The target is a restriction endonuclease from Streptomyces.

Target sequence: MWDCAECIRRYEAMKHVQAVIAGLTAEDPGVDWDVTDSIVATQINLSRHIADAHREALPDWDDTCGTCADHRTTLERTGRRTPDLLPGAVMAAEEHRARHLFAPPRVVGLL

Starting binder sequence: NRRSELIAELKYLIRAAGSDNKQLAAWAISLLEEAEEEDDEDLLNFMLRFLREEYGFSFRRIMRRFGLA

A model of the two together, with the target as the first chain:
């Protein structure tokens, strides 16, 4: 993972967008959330790559993360009620778990 | 009812996003439908957080528009 060129590229893109938005927010605190959607997109791009290419590096569930608990619940629910949709539920859970590798504080409302 | 309108809007936005990840989109739409059918507020709240993280939907802006705390 540390020596993966695609991980580095996507991580650097994410940090670049974060820095740009931080600068804009400092100059104009009224910056619309629509500008910050680019931050979310870069995080999604990195988490999808990690989940696709580095599944073995995904951290275990974090007991202090309510979203981890929610994913565990919906995996059980989906497996019971709509098992044909389980691949989508697994992808969602894996992408969330990947975020713990590069976004230890949740990004909710702190951008 | 405003909850049903919100869920319909969310399903529309997921479909309109044109995601290459069709399995993820199908799962998300199914859970929104289940939350509506069972009147499951906790599941709906989870889906709102998930959609913000996956599709960039503004959680606070959507909640304000539809009067959901």

All structures and binding changes described here are computed, and none has been measured.

Given E34F, predicted binding to the target drops sharply relative to the starting design, which serves as the first reference. E34, in the binder's second helix, lies against target R77 and R81 and forms salt bridges with them. Phenylalanine offers bulk but no charge, and the mutant has no reliable binding pose. The arginines probably need an acidic partner here.

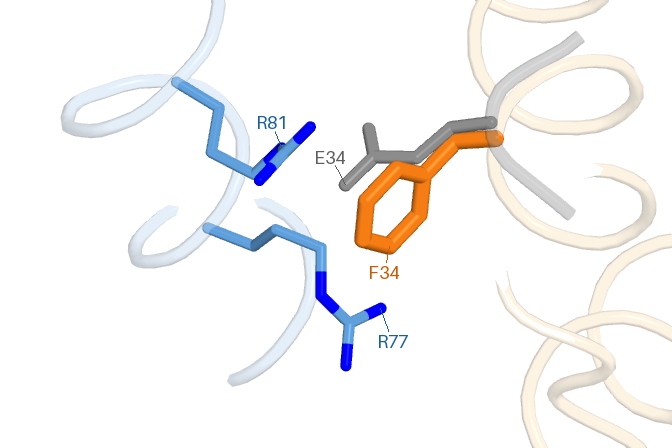
E34F beside target R77 and R81, with the old side chain in gray, the new one in orange and target residues in blue. Only one of the repeated predictions is pictured each time, with dashes for its possible hydrogen bonds; a bond that most other predictions lack is treated as absent in the text.

The W27M/F46N mutant, built from the same reference, is predicted to be a far weaker binder. Binder W27 hydrogen-bonds to target T78 and rests on L85, G88, A89 and A92, while F46, in the binder's third helix, covers target D70, H71 and T74. With both rings gone, no convincing complex forms. Lost packing is the likely cause, though the blame cannot be divided between the mutations.

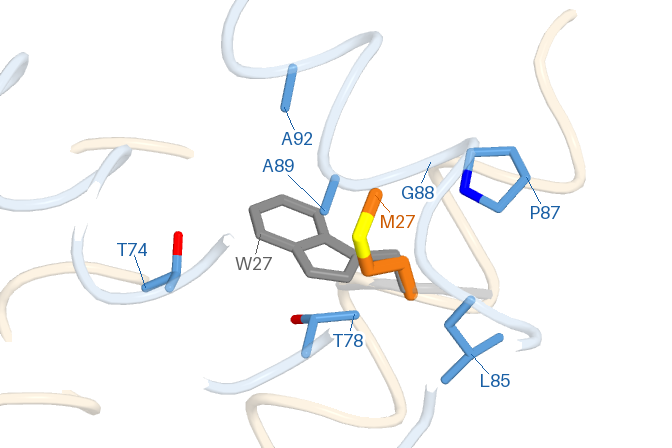
W27M, laid onto the earlier pose, near target T78, L85, G88, A89 and A92.

D40Q leaves the binder's modeled hold on the target much looser. D40 sits in the loop between the binder's second and third helices and pairs with target R77. Glutamine is polar but neutral, and the mutant's placement becomes uncertain, suggesting that the charge matters.

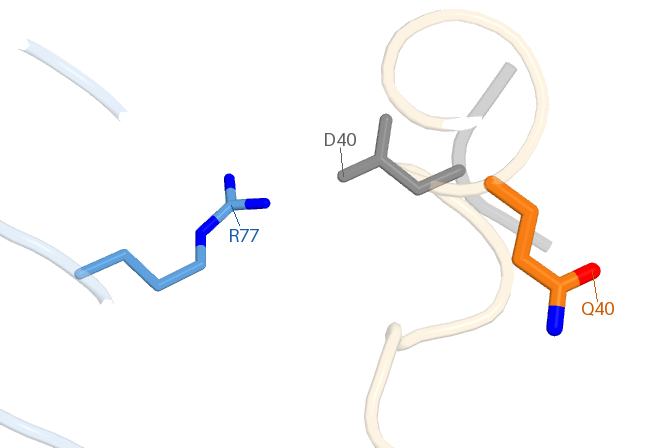
D40Q beside target R77.

Modeled next is E54P, which appears to impair binding. E54, in the binder's third helix, forms a salt bridge with target R48 but also lies near the like charge of target E95. Proline removes the charge and lacks the backbone NH a helix normally uses. No dependable pose emerges, perhaps because the helix is distorted.

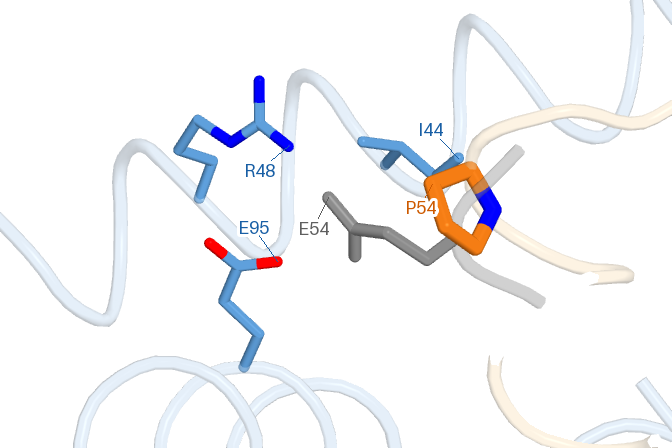
E54P near target I44, R48 and E95.

With F59I installed, the design is expected to be a superior binder, and it becomes the reference. Position 59, in the binder's fourth helix, makes no lasting contact with the target as either residue, and the salt bridge from binder E54 to target R48 disappears. The contacts do not explain the gain, although altered packing within the binder is a possibility.

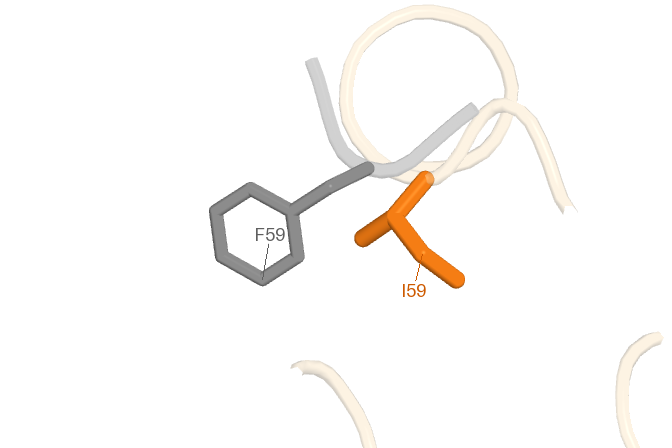
F59I, with the old binder laid onto the new pose and no target residue close enough to draw.

For Q23M, the prediction is that binding is essentially flat, so the reference stays. Q23, early in the binder's second helix, only grazes target P87, G88 and M91. Methionine settles against target L85, P87 and G88, while binder E53 gains a hydrogen bond to target H96 and binder E54 regains its salt bridge with target R48. The added contacts bring no evident benefit.

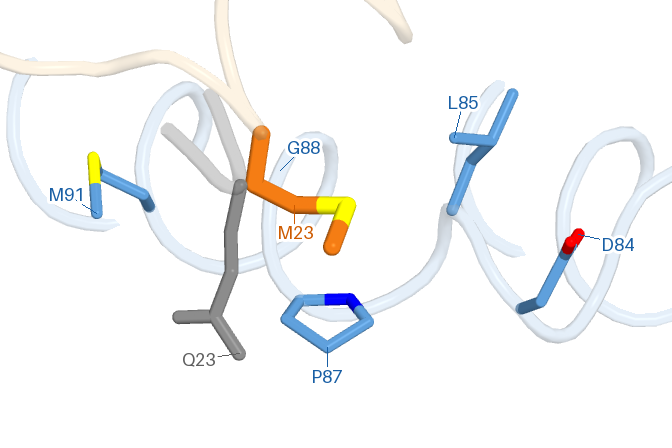
Q23M near target L85, P87, G88 and M91.

Computed binding falls steeply with L31K/E54K. In the reference, L31 of the binder's second helix touches target T74, while binder E54 lies against target E95 and makes a backbone hydrogen bond to target R48. The mutant finds no credible pose. Added positive charge may be unwelcome near the target's arginines, but neither lysine is tested alone.

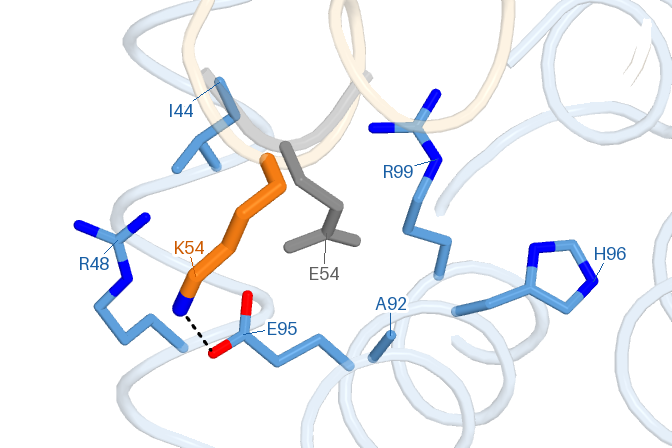
E54K near target R48, E95, H96 and R99.

The K22P mutant is predicted to be neither appreciably stronger nor weaker than the reference, and is not kept. Neither residue engages the target in any sustained way. Position 22 lies at the start of the binder's second helix, where proline is generally easier to accommodate than in later turns.

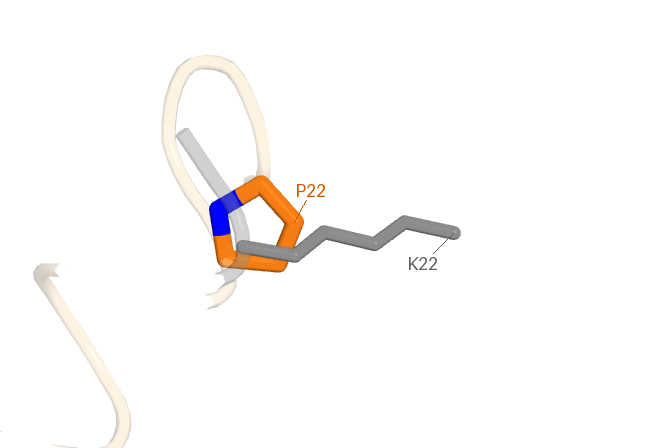
K22P, with no target residue close enough to draw.

R49K leaves the predicted grip about as it was, and the reference is unchanged. R49, in the binder's third helix, forms a salt bridge with target D70 and leans on target L111. Lysine keeps the bridge and trades the leucine contact for packing and hydrogen bonding with target T67. Either positive side chain seems adequate.

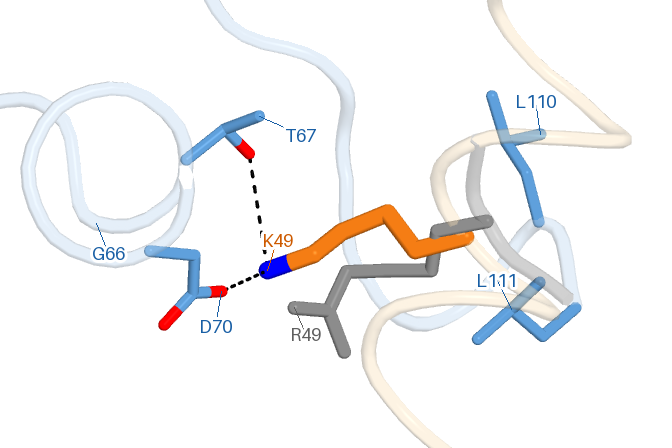
R49K near target T67, D70, L110 and L111.

In the model, E34W/F46N appears to impair binding severely. Tryptophan cannot reproduce the salt bridges from binder E34 to target R77 and R81, and asparagine offers little of the surface that binder F46 lays over target D70, H71 and T74. The complex becomes poorly defined. The result resembles E34F, but either mutation could contribute.

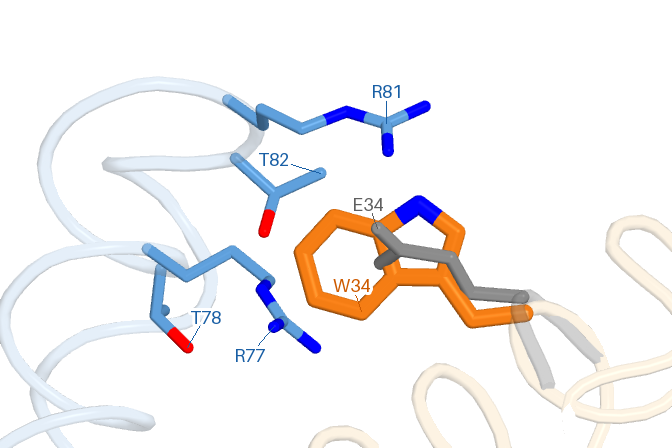
E34W near target R77, T78, R81 and T82.

Carrying Q23R/L31A, the design is expected to be a roughly equivalent binder, and the pair is not retained. Binder R23 lies against target M91, which glutamine only brushed, while binder A31 no longer reaches target T74. Binder W27 also loses its packing against target T78, and binder E38 its salt bridge to target R77. The leucine contact thus looks dispensable, unless the arginine compensates.

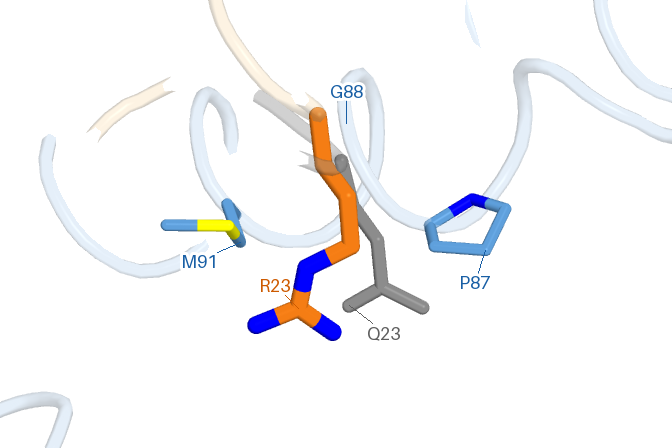
Q23R near target P87, G88 and M91.

With E38D/F46Y, the forecast is that binding is down. At position 38 in the binder's second helix, the shorter aspartate preserves the salt bridges to target R77 and R81. Binder Y46 stays on target D70 and T74, but now hydrogen-bonds to H71 instead of packing against it. Elsewhere, binder L43 meets target R77 as binder E34 stops packing there, and binder E54 exchanges its backbone bond to target R48 for hydrogen bonds to H71 and H96. Even conservative changes seem to shift the fit, though neither can be singled out.

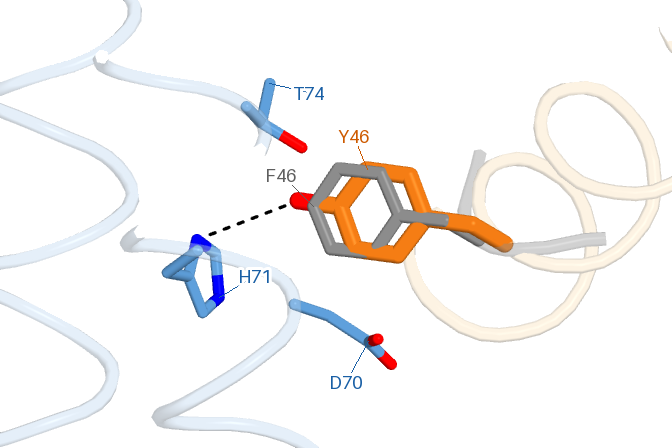
F46Y beside target D70, H71 and T74.

Given L24K, predicted binding rises, and this mutant, which also carries F59I, becomes the reference. L24, in the binder's second helix, rests on target M91 and A92. Lysine keeps the A92 contact, lies along target E95 and forms a salt bridge with it. Its hydrocarbon stem can pack much as leucine does, and the new charge pairing apparently outweighs the proximity of positive target R48.

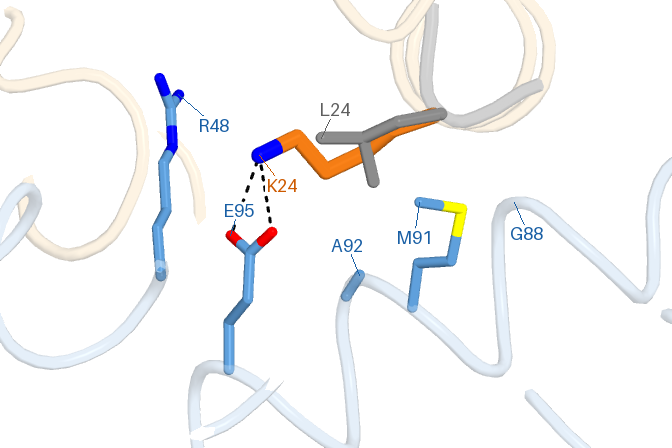
L24K near target R48, M91, A92 and E95.

Built from this new reference, the W27F mutant is computed to be the weaker binder. Phenylalanine still lies on target G88, A89 and A92 and picks up T74, but loses the packing against T78 and L85 and the hydrogen bond to T78. The target's small glycine and alanines leave room for a broad ring, and tryptophan probably suits the patch because it combines that breadth with an NH donor.

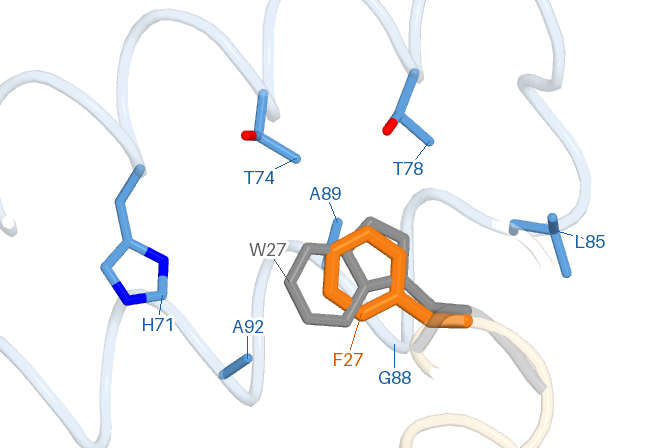
W27F near target T74, T78, L85, G88, A89 and A92.

E54W loosens the binder's predicted hold. It removes the negative charge near target E95 and makes a backbone hydrogen bond to target R48, while binder K24 gains contact with target G88 and M91. These contacts do not account for the loss. The large ring may simply fit poorly.

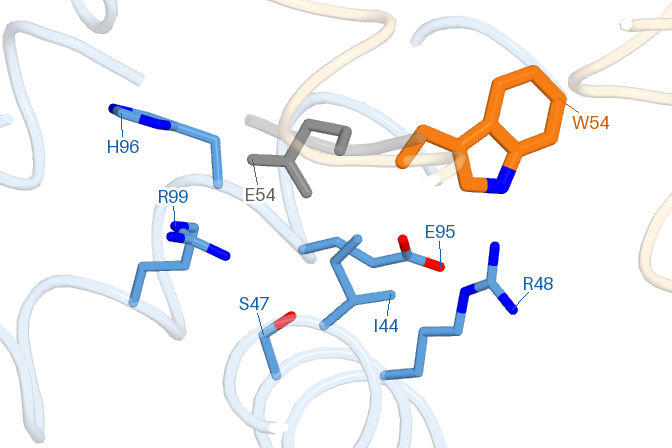
E54W near target I44, R48, E95, H96 and R99.

F46M, when modeled, appears to weaken binding. Of the target residues under the phenylalanine, methionine keeps D70 but loses H71 and T74. Binder F50 shifts from target A92 to D70 and T74, binder W27 loses target L85, and binder E53 gains a hydrogen bond to target H71. The flat ring at position 46 likely helps seat its neighbors in a way that a flexible chain cannot.

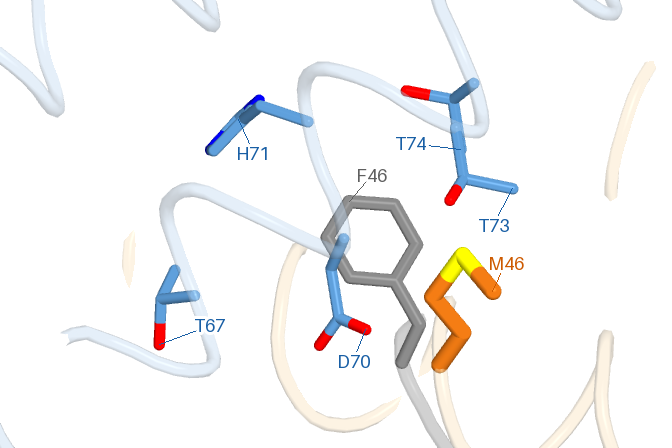
F46M near target D70, H71 and T74.

With E36D/E54A installed, the design is predicted to be a superior binder and replaces the reference. Position 36, in the binder's second helix, has no persistent target contact before or after. Binder A54 removes the like charge near target E95 and makes a backbone hydrogen bond to target R48. Binder R52 also gains a hydrogen bond to target T36 and a salt bridge with target D37. Alanine may relieve repulsion without tryptophan's bulk or proline's strain, but its effect cannot be separated from that of E36D.

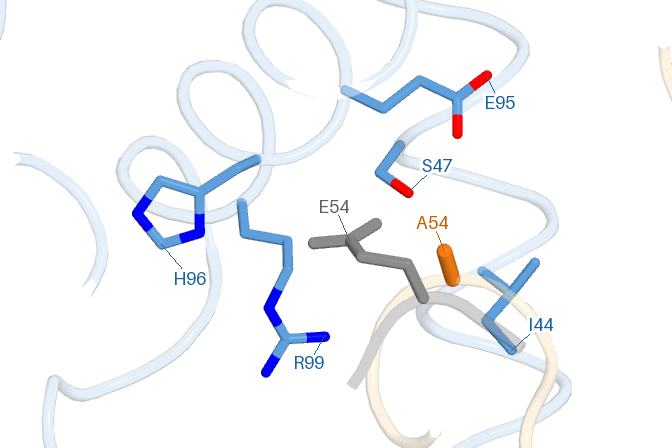
E54A near target I44, S47, E95, H96 and R99.

The best design overall is therefore L24K/E36D/E54A/F59I. It has a confidently modeled interface and is predicted to bind far better than the starting design.

Final binder sequence: NRRSELIAELKYLIRAAGSDNKQKAAWAISLLEEADEEDDEDLLNFMLRFLREAYGFSIRRIMRRFGLA

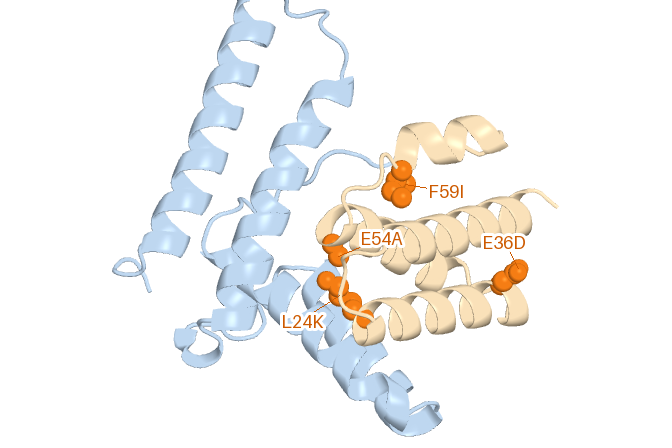
The final complex, with the target in pale blue, the binder in pale orange and side chains that differ from the start as orange spheres.

For this target, the predictions favor an acidic cluster beside an aromatic center. Binder E34, E38 and D40 face target R77 and R81, and removing the charge at 34 or 40 is heavily penalized. Binder position 27 prefers tryptophan, which spans target L85 to A92 and hydrogen-bonds to T78. Position 46 does best with phenylalanine over target D70, H71 and T74.

Around this center, the predictions favor lysine at binder position 24 to meet target E95, and accept arginine or lysine at 49 opposite target D70. They also favor isoleucine at binder position 59, for reasons the interface does not reveal, and alanine at 54, at least alongside D36. The changes to avoid are smaller side chains at binder positions 27 and 46, proline or tryptophan at 54, and lysines at 31 and 54 together.